# Reading a minibinder interface on a NUDIX hydrolase

The surface this binder covers on its target, a NUDIX hydrolase, is a stretch of beta sheet together with the start of a neighboring helix and the loop leading into it. The 64-residue minibinder meets it with a strand, a loop and a helix.

Target sequence: MHFSDYDTRLAGYAVIVNQDREILLSWFNGGSEPAHALWTLPGGGIEFHESIEAGTIREIKEETGFDAELIRPLTTHTFTENRSNSARRRSVSRPFKGVRVVYEADITGGMLGTLEVDGTTDRAEWLAIDSLADVRHARIIDIGLDAWRAAV

Starting binder: DENDELLAEYEVELSSGDIFEVSIYEKSLRVRGPYASLDVEFDSKLFTLEFKKKIAATFLESLE

Here is the predicted structure of the unmutated complex.
Amino acid sequence: MHFSDYDTRLAGYAVIVNQDREILLSWFNGGSEPAHALWTLPGGGIEFHESIEAGTIREIKEETGFDAELIRPLTTHTFTENRSNSARRRSVSRPFKGVRVVYEADITGGMLGTLEVDGTTDRAEWLAIDSLADVRHARIIDIGLDAWRAAV
Amino acid sequence: DENDELLAEYEVELSSGDIFEVSIYEKSLRVRGPYASLDVEFDSKLFTLEFKKKIAATFLESLE
Repeated sequence: MHFSDYDTRLAGYAVIVNQDREILLSWFNGGSEPAHALWTLPGGGIEFHESIEAGTIREIKEETGFDAELIRPLTTHTFTENRSNSARRRSVSRPFKGVRVVYEADITGGMLGTLEVDGTTDRAEWLAIDSLADVRHARIIDIGLDAWRAAV
Repeated sequence: DENDELLAEYEVELSSGDIFEVSIYEKSLRVRGPYASLDVEFDSKLFTLEFKKKIAATFLESLE
């Protein structure tokens, strides 16, 4: 695919681990392709006029119900998306490439429960880190956890 | 923003020969080139200059 045939995107995600070694994850429902549903880090695309921190905190709130404080950046990751994954719209958007920034974050308030209606996140849950091999999950989780372990 | 201090400015040549300009400010990062651009705004001092450079490098790697 030629570079003029895709867009560029910025996204922020969070590694949030509690005292019981559970990680907060969001269930991506697959959008227009339910077979692609999996666990991923809470986070998402940064809007044009918001800071990366503000956009990441907003996505955490929308997906998980929690208010969060970003502690530090952990790592970056490139990603490619070939079509829209929004469950609200089944139209094909332009493919994109982009940068994901992964933060370490802590919860400062709120309560567990996605606030999204008709979105791409169906729920959020605490999952034991030791159990991740047993569930379908996105690679960004492994990348984020590796960086988080190296920083701790 | 008019109070945003420039911290670094440099060019990166991709393997294609294409030239991108990177401008790093205290509160923002700008990458500009012939067919792609990136803009990042920051609220806090969480990001060091070196991590802001890493964001720019990651973006440019995605173009190759």

All structures here are computed, and each effect reflects how a prediction model rates the interface, with nothing measured. Every mutant is built on the running best and compared with it. The mutated residue always belongs to the binder.

## 1. Lysine in place of Pro34

Pro34 lies in a loop and has no consistent contact with the target. The mutation is predicted to be neutral. Lysine finds no lasting partner either, which probably explains the indifference, and the starting design remains the running best.

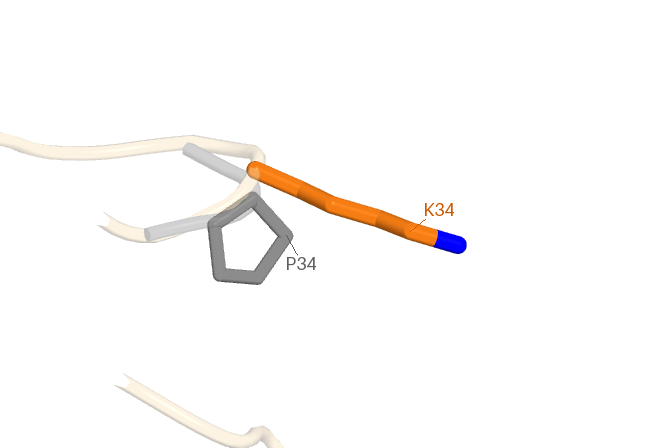
Lysine in place of Pro34, with no target residue near enough to draw; close-ups show the old side chain in gray, the new one in orange and target residues in blue. Throughout, dashed lines are the polar contacts of just the one model drawn; the discussion ignores those that don't recur across predictions.

## 2. Leucine in place of Phe42

Phe42, in the loop after the binder's contacting strand, rests against the target's Ile52. Computed binding goes down sharply, and the model cannot place the mutant reliably. Leucine is still hydrophobic, so the ring's size or flat shape may be what matters.

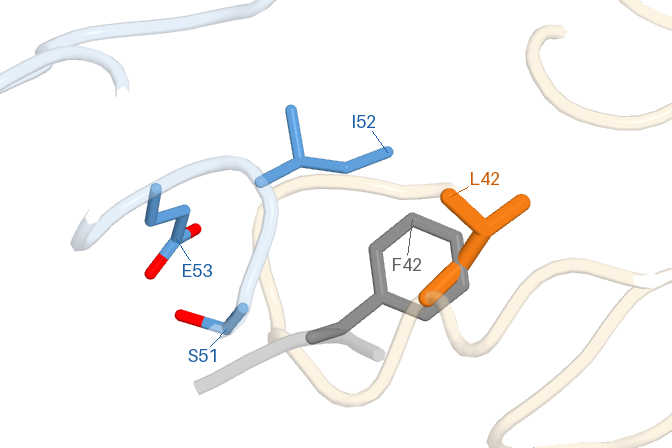
Leucine in place of Phe42, beside the target's Ser51, Ile52 and Glu53.

## 3. Glutamine in place of Ile55

Ile55 projects from the binder's helix onto the target's Val101. This mutation is expected to hurt badly. No trustworthy complex emerges, but a polar amide would plausibly pay for losing its water against a valine that offers no side-chain hydrogen bond.

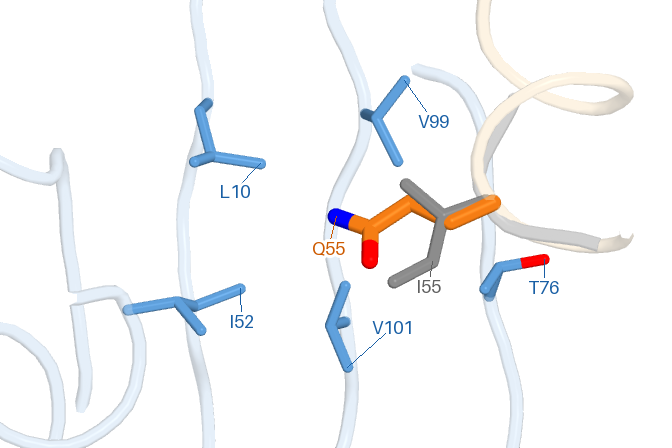
Glutamine in place of Ile55, overlaid on the earlier design's pose, with the target's Leu10, Ile52, Thr76, Val99 and Val101.

## 4. Glutamine in place of Thr58

Thr58, also on the helix, hydrogen-bonds to the target's Thr76 and packs against Thr76, His77, Thr78 and Val99. Predicted affinity is much lower, and the docking becomes uncertain. Glutamine can hydrogen-bond too, but it is probably too long for a place where threonine sits so close to the sheet.

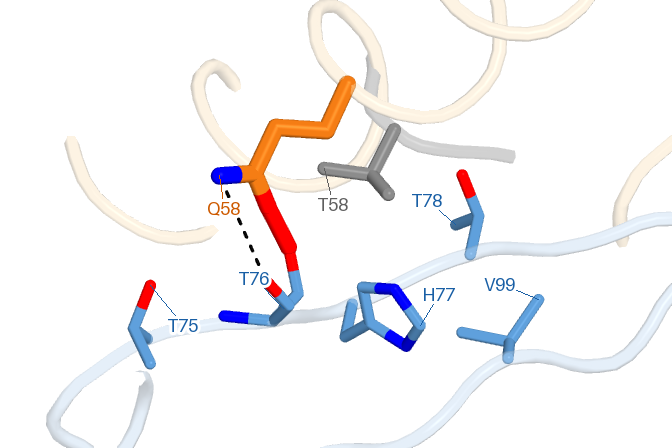
Glutamine in place of Thr58, near the target's Thr75, Thr76, His77, Thr78 and Val99.

## 5. Glutamate in place of Lys54

Lys54 leans from the helix onto the target's Thr76. The charge reversal is predicted to be deleterious. There is no dependable pose to inspect, and the lysine had no salt bridge to the target to lose, so the contacts leave the cause open.

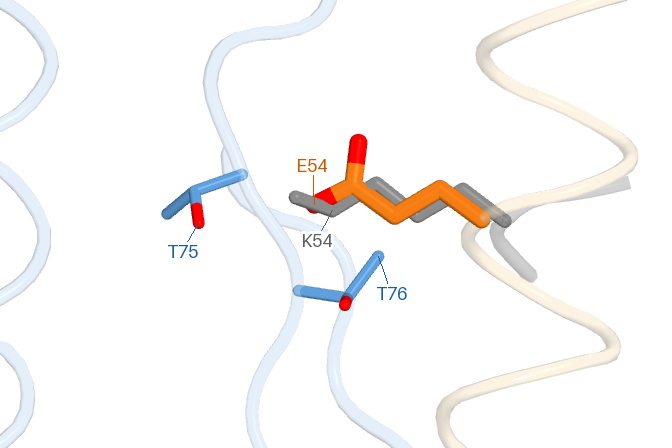
Glutamate in place of Lys54, with the target's Thr75 and Thr76.

## 6. Lysine in place of Glu41

Glu41, on the strand, touches the target's Ser51 and makes a backbone-to-backbone hydrogen bond with Ile52. Computed binding goes up substantially, and this mutant becomes the running best.

Lys41 keeps exactly the same contacts, so they do not explain the gain. Longer-range electrostatics might: the target has Glu50 and Glu53 in this segment, and a positive charge should suit that neighborhood better than a negative one.

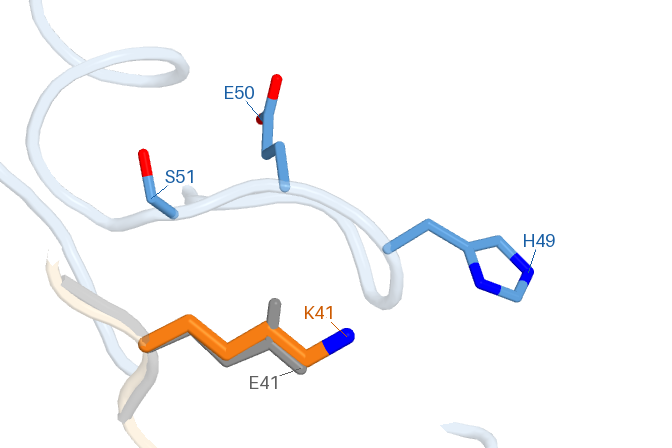
Lysine in place of Glu41, alongside the target's His49, Glu50 and Ser51.

## 7. Methionine in place of Val40

Val40 points from the strand toward the target's Leu10 and Ile52. The mutation is predicted to be strongly deleterious, with no reliable binding mode. Valine is compact and favors strands, and the longer, more flexible methionine may simply not fit between the two proteins.

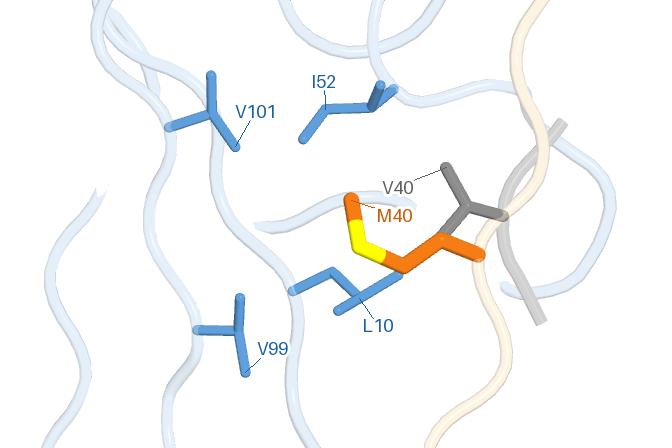
Methionine in place of Val40, facing the target's Leu10, Ile52, Val99 and Val101.

## 8. Phenylalanine in place of Leu46

Leu46, in the loop before the binder's helix, lies against the target's Leu70 and Ile71. Predicted affinity is lower. The ring settles on Ile71, Arg72 and Pro73, while the binder's Phe47 picks up the target's Glu53 and its Ser62 loses contact with the target's Lys97. Accommodating the bulkier group may shift the binder slightly.

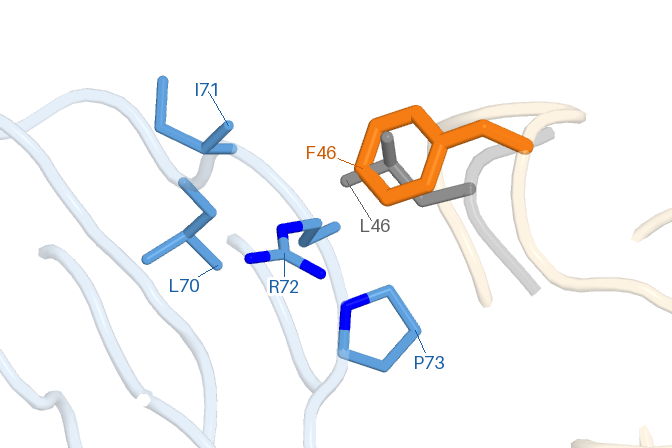
Phenylalanine in place of Leu46, with the target's Leu70, Ile71, Arg72 and Pro73.

## 9. Tyrosine in place of Phe51

Phe51 reaches from the helix across the target's Pro73, Leu74, Thr75, Thr76 and Val101. Adding the hydroxyl is expected to hurt a great deal.

Tyrosine hydrogen-bonds to the backbone of Thr75, but of the original packing only Pro73 survives. Farther along the helix, Lys54, Thr58 and Ser62 lose their packing against the target's Thr76, Val99 and Lys97, respectively, although Ser62 gains Thr78. The hydroxyl seems to unseat the ring, at a cost the hydrogen bond cannot repay.

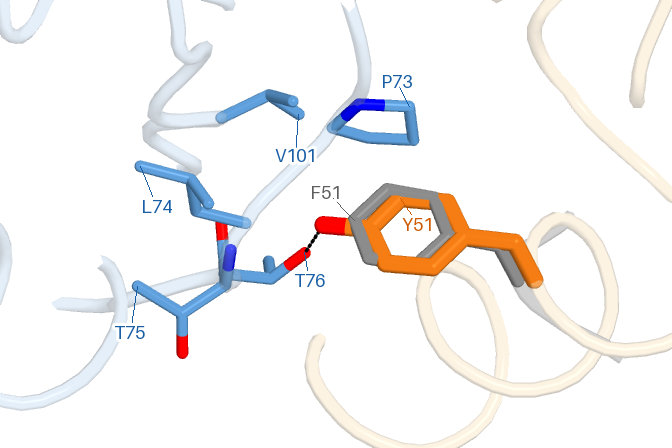
Tyrosine in place of Phe51, among the target's Pro73, Leu74, Thr75, Thr76 and Val101.

## 10. Lysine in place of Leu46

The running best still has Leu46 against the target's Leu70 and Ile71. With lysine there, computed binding goes down.

The new side chain forms a salt bridge with the target's Glu69 and a hydrogen bond to the Leu70 backbone. However, the leucine's packing is gone, the binder's Phe47 leaves the target's Ile52, and the loop's contacts with Glu53 rearrange. Polar bonds that compete with water are probably poor compensation for lost hydrophobic contact.

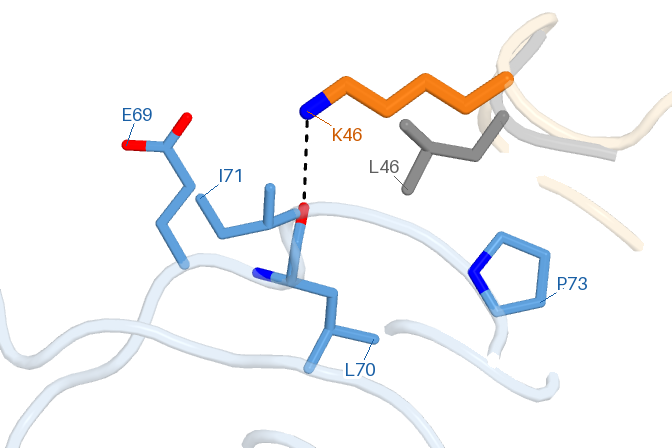
Lysine in place of Leu46, near the target's Glu69, Leu70, Ile71 and Pro73.

## 11. Threonine in place of Ile55

Ile55 is the helix residue resting on the target's Val101. Predicted affinity is far lower with threonine, and the binder's placement is unreliable. Threonine preserves the beta branch but is smaller and more polar. Taken with the glutamine mutant, this suggests a need for a properly hydrophobic side chain.

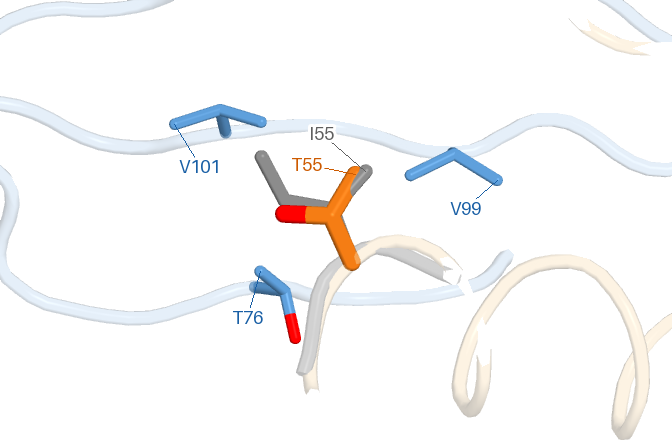
Threonine in place of Ile55, superimposed on the earlier design's pose, with the target's Thr76, Val99 and Val101.

## 12. Glutamine in place of Phe51

Phe51 covers the target from Pro73 to Thr76, along with Val101. This mutation is predicted to be severely deleterious and yields no convincing complex. Glutamine and tyrosine both bring a polar group to this spot, which appears to need a wholly nonpolar surface.

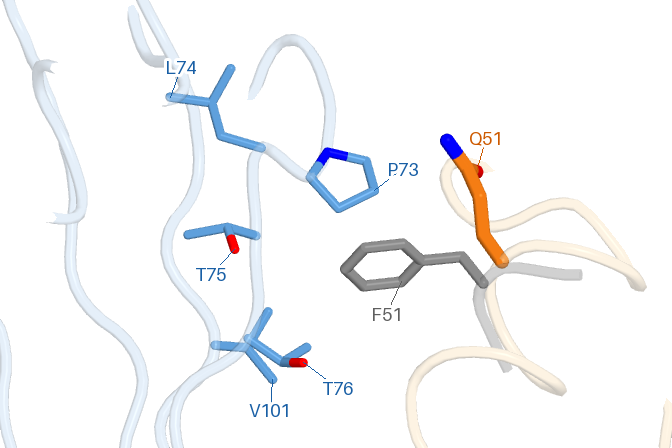
Glutamine in place of Phe51, with the target's Pro73, Leu74, Thr75, Thr76 and Val101.

## 13. Isoleucine in place of Leu46

Leu46 contacts the target's Leu70 and Ile71, and isoleucine has the same atoms, branched differently. The mutation is expected to help, and it joins Lys41 in the running best.

Ile46 packs against the target's Arg72, Pro73 and Tyr103. The binder's Ser44 and Phe47 gain contacts with Glu53, while Phe47 loses Val101. Phe47 also reached Glu53 in the phenylalanine and lysine mutants, so that alone cannot be the reason. More likely, isoleucine's shape fits this ledge well, as it is the only side chain tried here that reaches Tyr103.

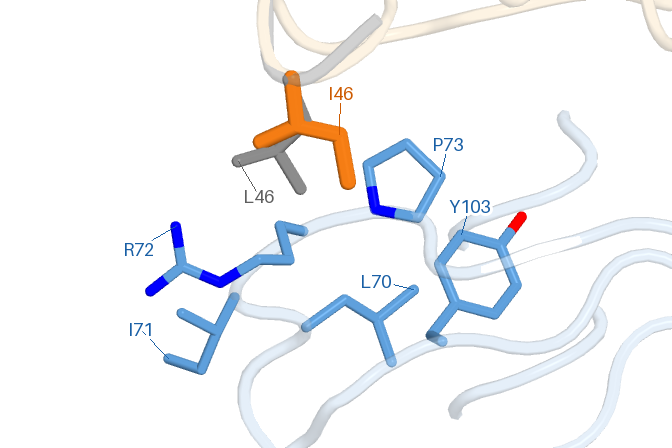
Isoleucine in place of Leu46, beside the target's Leu70, Ile71, Arg72, Pro73 and Tyr103.

## 14. Phenylalanine in place of Val40

Val40 sits against the target's Leu10 and Ile52. Computed binding goes down steeply, leaving no well-defined pose. Methionine and phenylalanine are both hydrophobic and both larger than valine, so limited room is the simplest reading.

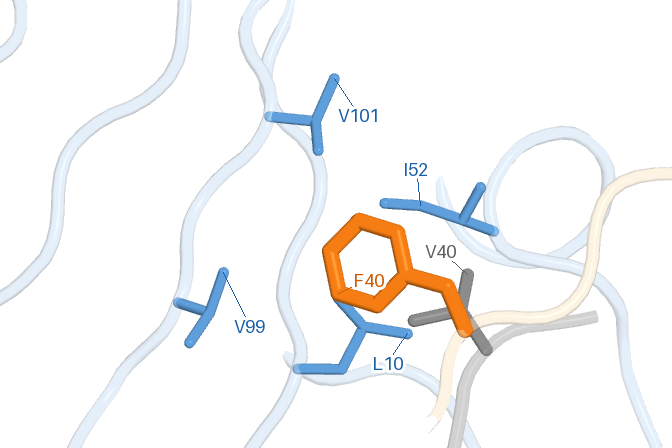
Phenylalanine in place of Val40, facing the target's Leu10, Ile52, Val99 and Val101.

## 15. Glutamate in place of Asp43

Asp43, in the loop, packs against the target's Ser51 and Glu53, hydrogen-bonds to Ser51, and has a backbone hydrogen bond with Glu53, whose negative charge lies close to its own. The extra methylene is expected to hurt considerably.

Glutamate keeps the hydrogen bonds and avoids the close charge pairing, but stops packing on Glu53. Meanwhile the binder's Phe47 regains the target's Val101. These small shifts hardly account for so large an effect; perhaps the shorter aspartate has better geometry at the start of the target's helix.

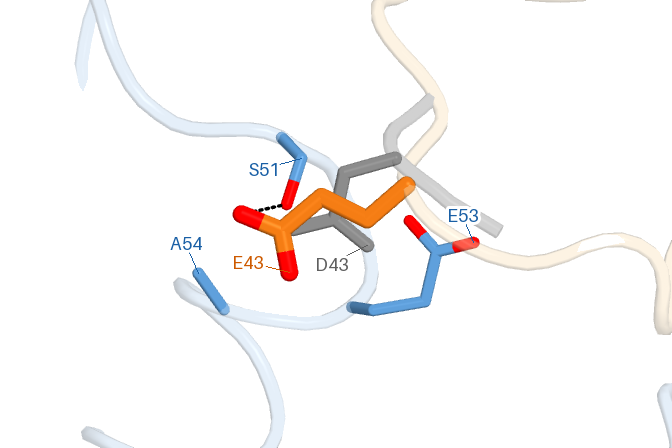
Glutamate in place of Asp43, with the target's Ser51, Glu53 and Ala54.

## 16. Asparagine in place of Phe47

In the running best, the loop residue Phe47 packs against the target's Ile52, Glu53, Pro73 and Tyr103. The mutation is predicted to be beneficial, and Asn47 is carried forward with Lys41 and Ile46.

Asparagine hydrogen-bonds to Glu53 and Tyr103 and still packs on the tyrosine. The binder's Ile46 gains the target's Leu70 and Ile71, its Phe51 trades Leu74 for Tyr103, and its Ser44 gives up a side-chain hydrogen bond to Glu53. A small amide probably satisfies polar groups that the ring could only cover, while leaving its neighbors room to pack.

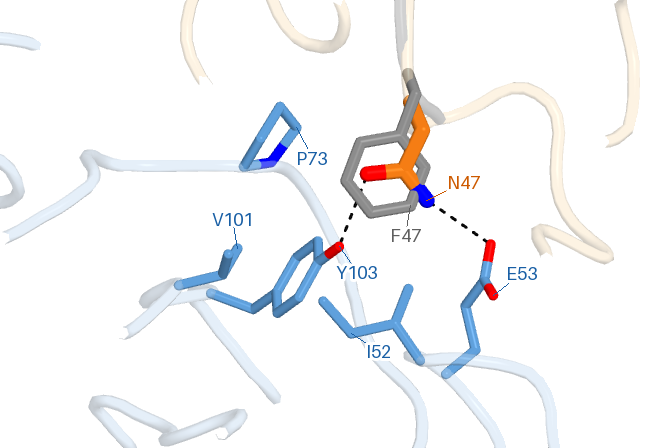
Asparagine in place of Phe47, among the target's Ile52, Glu53, Pro73, Val101 and Tyr103.

## 17. Glutamate in place of Lys54, on the current running best

Lys54 still rests on the target's Thr76. On this background the mutation is predicted to be neutral, so lysine stays.

Glutamate retains the packing and hydrogen-bonds to both the side chain and backbone of Thr76, with no net benefit. The same mutation was expected to hurt the starting design. The mutations adopted since may together make the interface more forgiving, though none can be singled out.

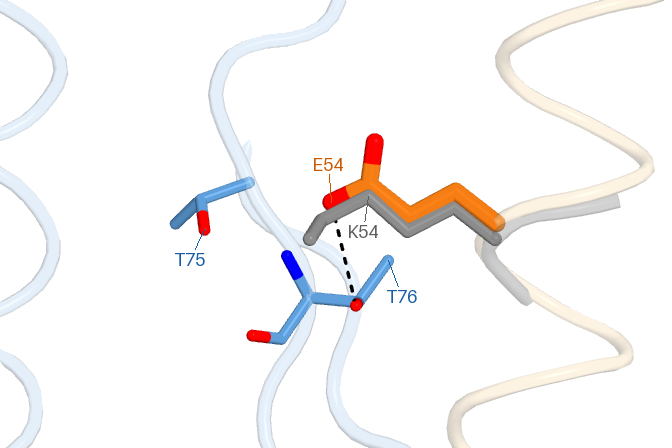
Glutamate in place of Lys54, next to the target's Thr75 and Thr76.

## 18. Glutamine in place of Lys54

Lys54 again starts out against the target's Thr76. Predicted affinity is essentially unchanged, and the running best stands. Glutamine packs on Thr76 and hydrogen-bonds to it, while the binder's Ser62 loses contact with the target's Thr78. On this background, the position seems largely indifferent to charge.

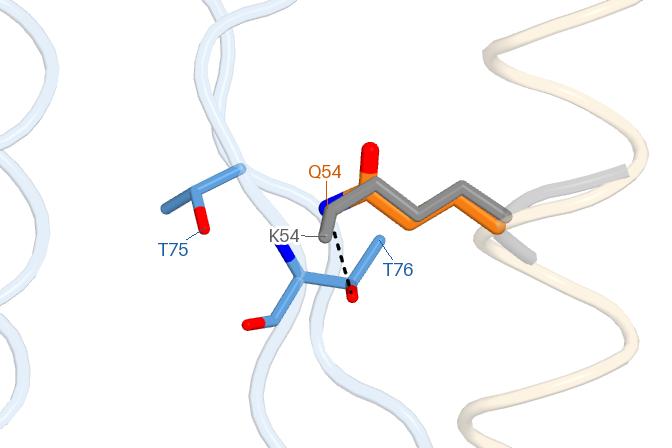
Glutamine in place of Lys54, next to the target's Thr75 and Thr76.

## What this target wants from a binder

The best design overall has lysine in place of Glu41, isoleucine in place of Leu46 and asparagine in place of Phe47. Its interface is confidently modelled, and its predicted affinity is far higher than at the start.

Final binder: DENDELLAEYEVELSSGDIFEVSIYEKSLRVRGPYASLDVKFDSKINTLEFKKKIAATFLESLE

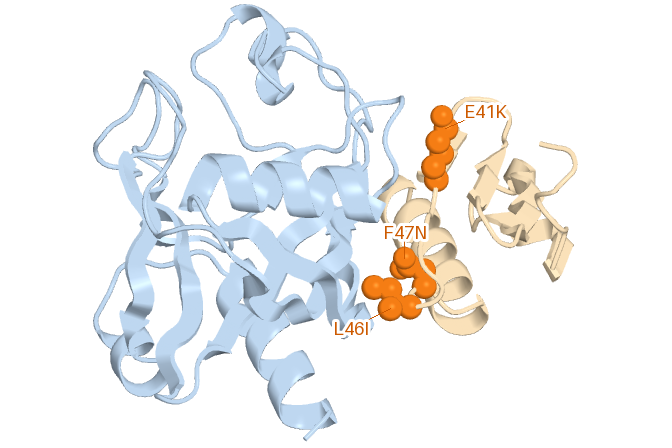
The whole final complex, with the target in pale blue, the binder in pale orange and the side chains that differ from the start as orange spheres.

The predictions favor a closely fitted hydrophobic core. On the binder, that means a compact Val40 against the target's Leu10 and Ile52, an aromatic Phe42 on Ile52, an unsubstituted Phe51 ring between Pro73 and Val101, and a nonpolar Ile55 on Val101. A short Thr58 adds both packing and a hydrogen bond at the target's Thr76.

Around that core, they favor Lys41 near the target's acidic segment, the short Asp43 at Ser51, Ile46 along the target's Leu70 to Arg72 and Tyr103, and Asn47 bridging Glu53 and Tyr103. Binder position 34 tolerates lysine, and position 54 accepts lysine, glutamate or glutamine on the final background.

They argue against extra bulk at binder position 40, longer side chains at 43 and 58, leucine at 42, a ring or a positive charge at 46, and polar groups at 51 and 55. In particular, avoid trading good hydrophobic packing for a hydrogen bond or salt bridge at 46 or 51. That exchange is predicted to pay only at 47, where the target offers polar partners right beside the small amide.